# Editing a minibinder against a Lacibacter barrel protein

Let's begin with a phenylalanine. It sits on a strand of our target, an outer membrane protein beta-barrel domain-containing protein from Lacibacter, and two helices of an 83-residue minibinder meet around its ring. Every structure and binding effect you will hear about is computed, and none has been measured.

Here is the target: MKSKILSIIIAVIGFTSASYAQKANTIFGGNVIVGAPLGDFRNNYKSVFGIEGFGGFGLGQKAFITGTIGFQSYAPDPSSYDGVYYGKITMIPLKAGVRFYPVNNFFLTGNAGIGLVRDETIEARESRFAYDVGAGLNFSIFNASVHYDAIKRVNAPGSSNAVLLKLGIAIR

And here is the starting binder: SKEPALAVSVFFHILVPIGREAIKMQGDGPEVKKELKLLDVMEERMTKRLNEIAAEGIEDPQEFMAKVGEAAKETGAEVAALQ

Predicted structure:
Amino acid sequence: MKSKILSIIIAVIGFTSASYAQKANTIFGGNVIVGAPLGDFRNNYKSVFGIEGFGGFGLGQKAFITGTIGFQSYAPDPSSYDGVYYGKITMIPLKAGVRFYPVNNFFLTGNAGIGLVRDETIEARESRFAYDVGAGLNFSIFNASVHYDAIKRVNAPGSSNAVLLKLGIAIR
Amino acid sequence: SKEPALAVSVFFHILVPIGREAIKMQGDGPEVKKELKLLDVMEERMTKRLNEIAAEGIEDPQEFMAKVGEAAKETGAEVAALQ
């Protein structure tokens, strides 16, 4: 397969499914994401919506090494004006991380990688360092978690931050 | 059981729109349009295969997931042949 994107999708499904079929210690799932920008980012953007899929394999009895790919859309505040009106920001995060279950139904997670960002205000498409940390609950196949999410700025100090609620499934 | 089947279907159908947006970020030329069409083919064929596997009534979740893995391989090979 020549397309890297199509190859990644197929490889993720195939590897996850084959690993589960062989009773390897795996986790996989997906989430719907809602959230709100924090700090200076909140001045011009009011909400975040997204989806993500994740999968990984066990690292001991209580932890998983994970990979995550997602899509996050940041809605501009329509009343915000700074010489121009702000346009939508979209990001595709590609992260690696850890999910740690200190007890069965509670987890901590941290993820870092890159975000492929499209910023419609400045007509820019670029890669930025992105990370998140979070905590959540996992009952049966369902999970819910809260995350502090950050995208590093390229030509300015600091990061574009948000608080995210993630709701979805995790099979382990 | 039914939980792994549901989870895989949800997982695949989350990955497709993520992939679509990733492809769109590459631009809007004819190669991007071709890749988007190939993604549509991949989605259609994988969904069909997942539905067929679900209809088999497989009780063993490991056997179910083995068939899903084979379906992914078959779909990948078919899409690669169309490039």

That phenylalanine is the target's Phe28. The binder's first helix lies between the target's strands and its largely hydrophobic N-terminal helix, while the second and third binder helices flank that N-terminal stretch. We compare each candidate with the parent sequence, meaning the best design up to that point.

## Gln62 to Glu

We change the binder's Gln62 to Glu, and the candidate is far inferior by the score. The glutamine, on the third helix, rests against the target's Ala21 and Lys23. You might expect an acid to suit a nearby lysine, but the complex can no longer be modelled with confidence, so we have no contacts to tell us why.

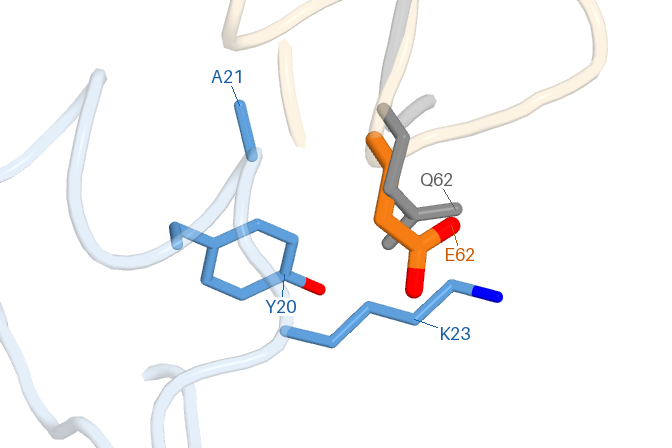
Gln62 to Glu near the target's Tyr20, Ala21 and Lys23, with the old side chain gray, the new one orange and target residues blue. Each close-up shows one of several predicted models, with close polar atoms joined by dashes; only those that persist from model to model count as bonds in the text.

## Ile18 to Pro

Next is Ile18 to Pro, also far inferior by the score. From the first helix, the isoleucine covers the target's Ile51, Glu52, Ile69 and Gly70. The variant has no reliable placement. Proline lacks the backbone NH that a helix needs, so it probably distorts the helix as well as removing hydrophobic surface.

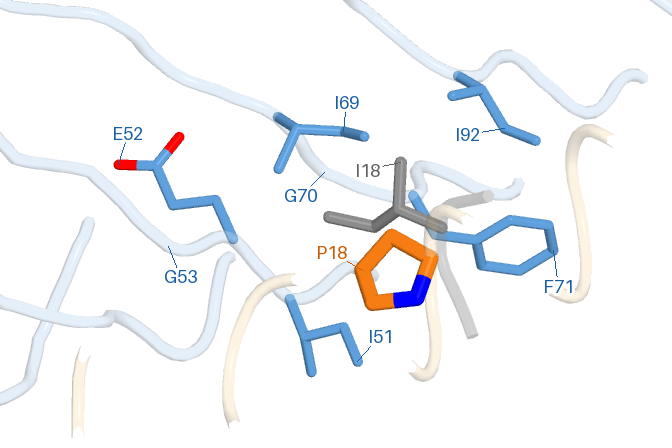
Ile18 to Pro, with target residues including Ile51, Glu52, Ile69 and Gly70.

## Gln83 to Glu

With Gln83 to Glu, the candidate is superior by the score. This last residue of the binder already touches the target's Met1 and Lys2 and hydrogen-bonds to the Lys2 backbone. Glutamate keeps all that and adds a bond to the backbone of Ser3. A carboxylate is a good acceptor for backbone NH groups, which may explain the gain. Glu83 joins the parent sequence.

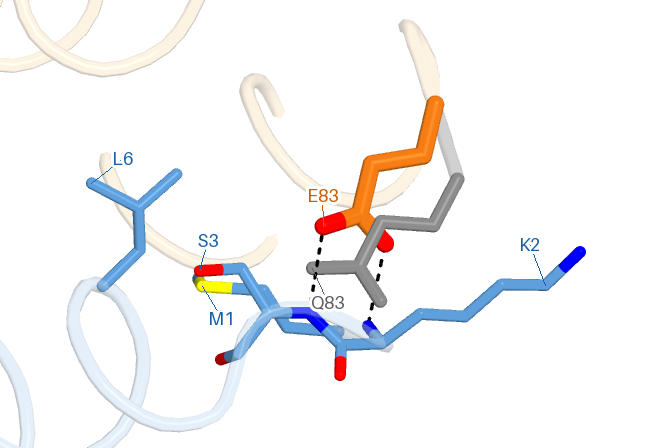
Gln83 to Glu beside the target's Met1, Lys2, Ser3 and Leu6.

## Phe12 to Gln

Phe12 to Gln gives a far inferior candidate by the score. The ring, on the first helix, lies against the target's Ile9 and Ile13, whereas glutamine finds no lasting partner. Nearby contacts rearrange too, with the binder's Ala7 and Val10 leaving the target's Ile171 and Ile169. A polar amide seems a poor match for two isoleucines.

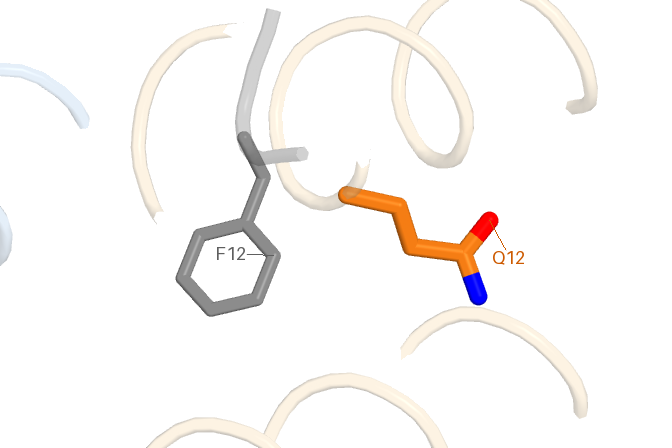
Phe12 to Gln, with the old binder laid onto the new pose and no target residue near enough to draw.

## Ala22 to Leu

Now take Ala22 to Leu, which by the score is far inferior. The alanine, late in the first helix, touches the target's Ile5, and with leucine the prediction yields no trustworthy complex. Both side chains are hydrophobic, so I suspect size: there may be room here for little more than a methyl group.

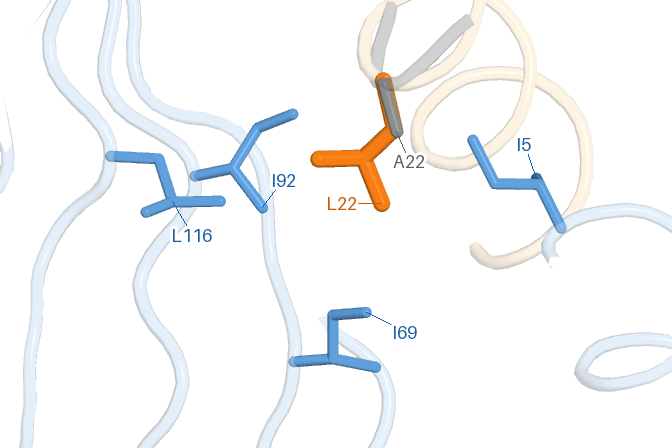
Ala22 to Leu, with the variant laid onto the earlier pose among the target's Ile5, Ile69, Ile92 and Leu116.

## Glu21 to Tyr

Glu21 to Tyr comes out far inferior by the score. On the first helix, glutamate leans on the target's Phe71. Tyrosine keeps that contact, reaches Thr90 and Ile92, and hydrogen-bonds to Thr90. Meanwhile, the binder's Met25 loses the target's Ile92. The ring may be displacing a useful neighbour, though that hardly explains so large a drop. Notice that extra contacts need not improve a design.

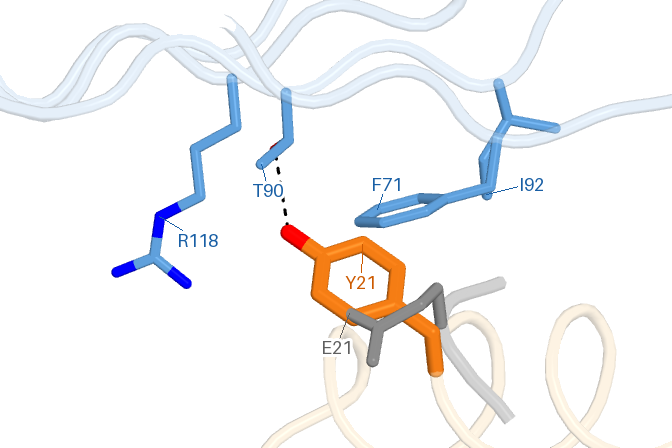
Glu21 to Tyr near the target's Phe71, Thr90, Ile92 and Arg118.

## Val10 to Tyr

For Val10 to Tyr, the result is a candidate superior by the score. Valine, on the first helix, touches only the target's Ile169. Tyrosine holds on to it, extends over Gly30 and hydrogen-bonds to that glycine's backbone. Glycine leaves a strand's surface open, which plausibly makes room for a ring with a polar tip. We carry Tyr10 forward.

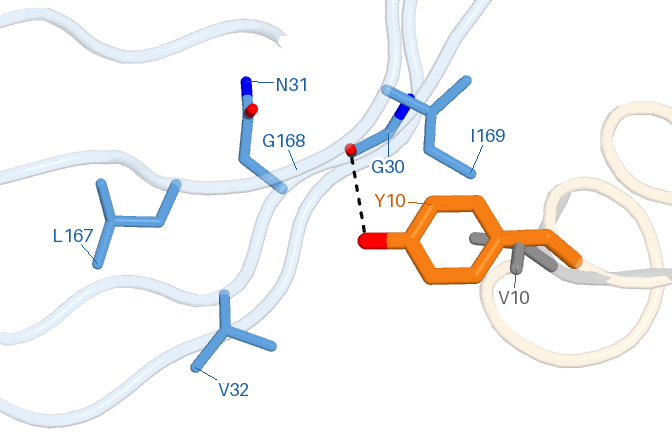
Val10 to Tyr, with target residues including Gly30, Asn31 and Ile169.

## Leu15 to Tyr

Changing Leu15 to Tyr leaves the candidate far inferior by the score. Leucine, on the first helix, meets the target's Val12 and Ile13, while tyrosine meets Ile9 and Val12. Elsewhere, the binder's Phe11 loses the target's Gly53, and its Ala7 loses Ile171. The larger ring probably shifts how the whole helix sits.

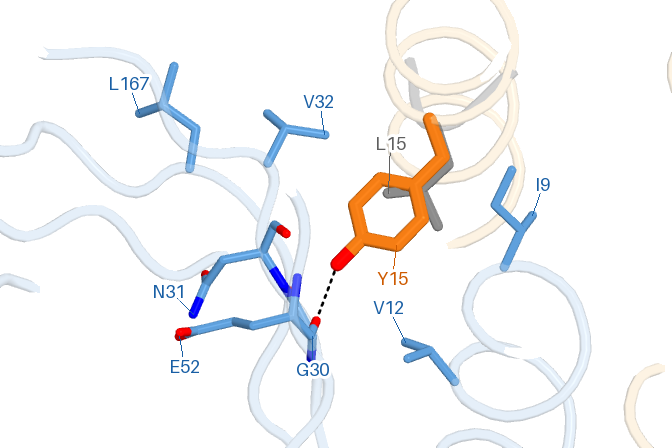
Leu15 to Tyr, with the old binder laid onto the new pose near target residues including Ile9, Val12 and Glu52.

## Gln62 to Met

We return to the third helix for Gln62 to Met, which is far inferior by the score. Methionine touches the same target residues as glutamine, Ala21 and Lys23, and the only loss is a distant contact between the binder's Glu3 and the target's Ile141. These contacts leave the drop unexplained. Since glutamate also fares badly, the neutral amide itself may matter.

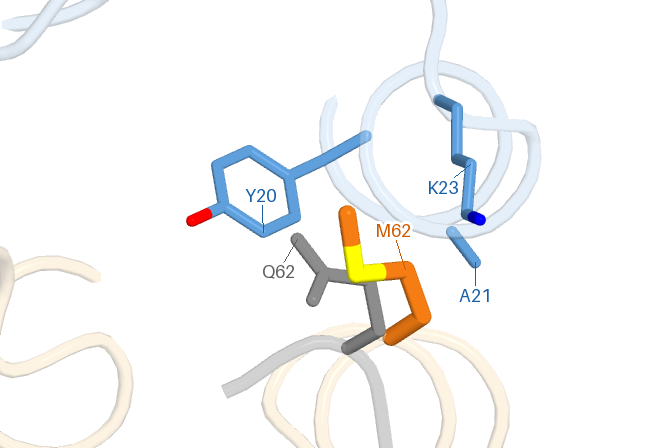
Gln62 to Met beside the target's Tyr20, Ala21 and Lys23.

## Glu35 to Ser

By the score, Glu35 to Ser is far inferior. Glutamate reaches from the second helix to lie against the target's Ser3 and hydrogen-bond with it. Serine only grazes Ser3 and Leu6, and the bond is gone. It is polar, but apparently too short to span the gap.

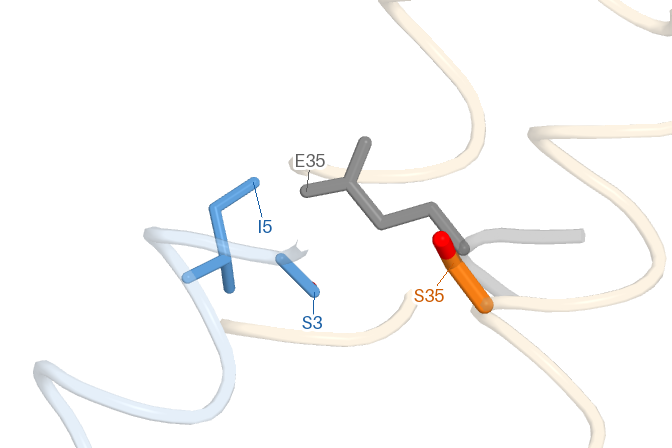
Glu35 to Ser near the target's Ser3 and Ile5.

## Gly69 to His

The edit Gly69 to His proves superior by the score. Glycine, on the third helix, scarcely reaches the target's Gly14 and Ser17. Histidine settles against Ser17 and Ala18 and hydrogen-bonds to the Gly14 backbone, while its own backbone bonds to Ser17. The binder's Glu3 lets go of the target's Ile141. The polar ring seems to fill a space left by small target residues, and replacing glycine may also steady the helix. His69 enters the parent sequence.

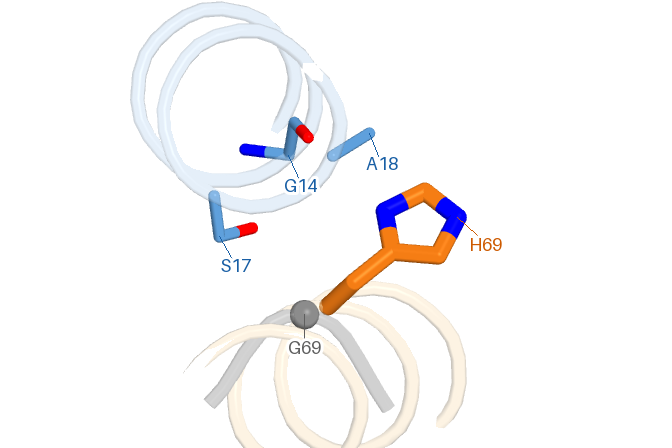
Gly69 to His beside the target's Gly14, Ser17 and Ala18.

## Tyr10 to Asp

Now we try Tyr10 to Asp, and it is far inferior by the score. Tyrosine's contacts with the target's Gly30 and Ile169 vanish, hydrogen bond included, and aspartate forms nothing persistent in their place. The binder's Ala72 also loses the target's Ile13. A short, charged side chain is probably ill suited to this nonpolar patch.

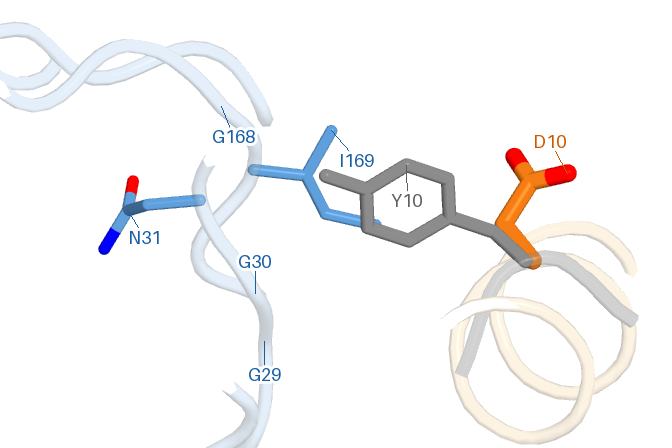
Tyr10 to Asp, with target residues including Gly29, Gly30 and Ile169.

## Pro30 to Asp

With Pro30 to Asp, the candidate is about level by the score. Neither residue, at this position on the second helix, keeps any regular contact with the target, which fits the lack of an effect. The parent sequence keeps its proline.

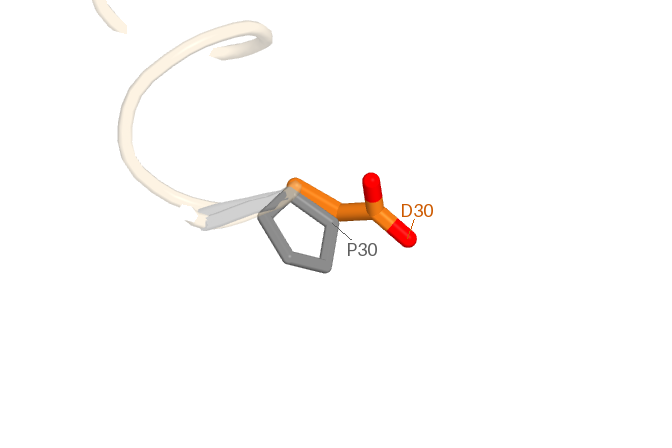
Pro30 to Asp, with no target residue close enough to show.

## Tyr10 to Val

Tyr10 to Val, a reversal, comes out roughly even by the score. Valine retains the target's Ile169 but gives up Gly30 and the hydrogen bond. The binder's Phe11 and Ala22 also lose the target's Gly29 and Ile92, respectively.

This should temper our earlier explanation. With His69 present, tyrosine's advantage no longer shows, and the contacts don't say why. What valine and tyrosine share, and aspartate lacks, is hydrophobic contact with Ile169, so that is the likelier requirement. Tyr10 stays.

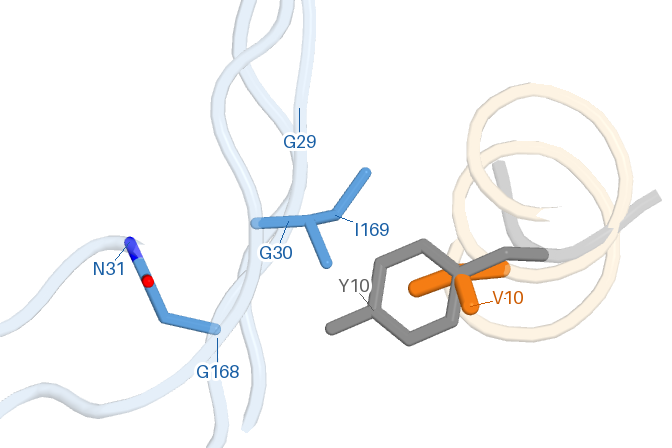
Tyr10 to Val, with target residues including Gly29, Gly30 and Ile169.

## Val79 to His

Next comes Val79 to His, far inferior by the score. In the parent sequence, this third-helix valine just brushes the target's Met1 and Leu6. Histidine presses against Leu6 and Ile10, and the binder's Leu38 and Thr75 lose those very partners. The binder's Phe11 also loses the target's Phe54. A bulky polar ring appears to intrude on packing that other residues already supply.

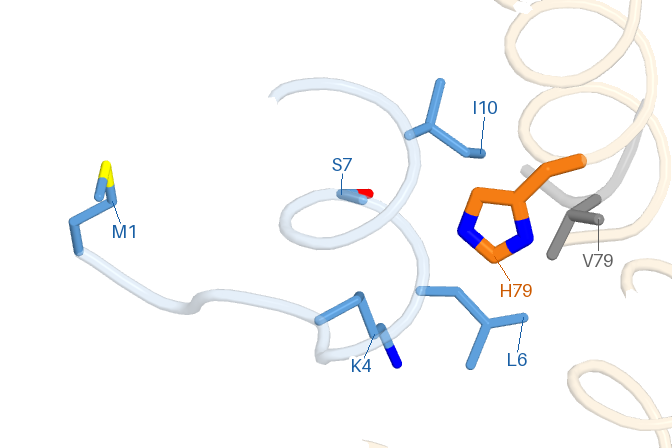
Val79 to His, with target residues including Met1, Leu6 and Ile10.

## Gln62 to Trp

Gln62 to Trp makes the candidate far inferior by the score. Where glutamine lies against the target's Ala21 and Lys23, tryptophan leaves us without a dependable model of the complex. Bulk could contribute, but it cannot explain glutamate or methionine. All three lack glutamine's side-chain amide, although no hydrogen bond shows us why that would matter.

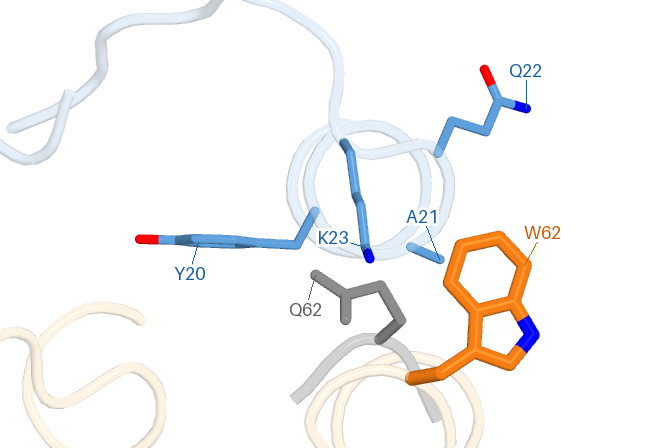
Gln62 to Trp near the target's Tyr20, Ala21, Gln22 and Lys23.

## Glu3 to Asp

Glu3 to Asp is essentially tied with the parent sequence by the score. This loop residue no longer has a consistent target partner, and the shorter acid finds none either. A backbone hydrogen bond from the binder's Met25 to the target's Arg125 disappears at no evident cost. We keep Glu3.

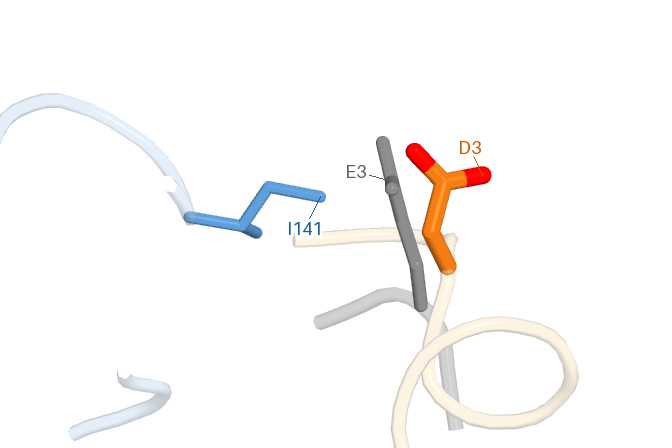
Glu3 to Asp near the target's Ile141.

## The resulting design

The best design overall combines Gln83 to Glu, Val10 to Tyr and Gly69 to His. It is far superior to the start by the score, and its interface is predicted with confidence.

Here is its sequence: SKEPALAVSYFFHILVPIGREAIKMQGDGPEVKKELKLLDVMEERMTKRLNEIAAEGIEDPQEFMAKVHEAAKETGAEVAALE

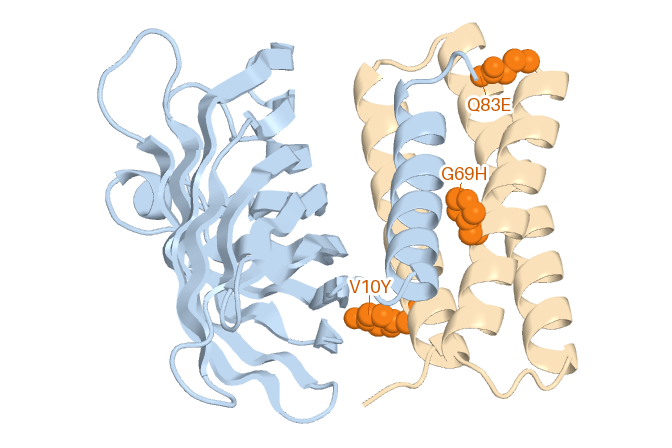
The whole final complex, with the target pale blue, the binder pale orange and the side chains that differ from the start as orange spheres.

## What this target wants

So what should you take home? The predictions favor a hydrophobic first helix wedged between the target's helix and strands. The binder's Phe11 bridges the two, and Met25 covers the target's Ile92 and its neighbours, though neither is tested by an edit. The edits support keeping the binder's Phe12 and Leu15 against the target helix, Ile18 against the strands and a small alanine at position 22. Binder position 10 needs hydrophobic contact with the target's Ile169, from either tyrosine or valine.

Around that core, the predictions favor well-placed polar groups: the binder's Glu35 and Glu83 at the target's N-terminus, and His69 by the target's Gly14 and Ser17. They also favor leaving the binder's Gln62 alone, for reasons that remain unclear. Binder positions 3 and 30 tolerate aspartate without gaining from it.

They argue against proline in the middle of the first helix, against swapping hydrophobic contacts for polar or charged side chains, and against extra bulk at binder positions 15, 21, 22 and 79. Before you enlarge a side chain, ask whether a neighbour already occupies the space.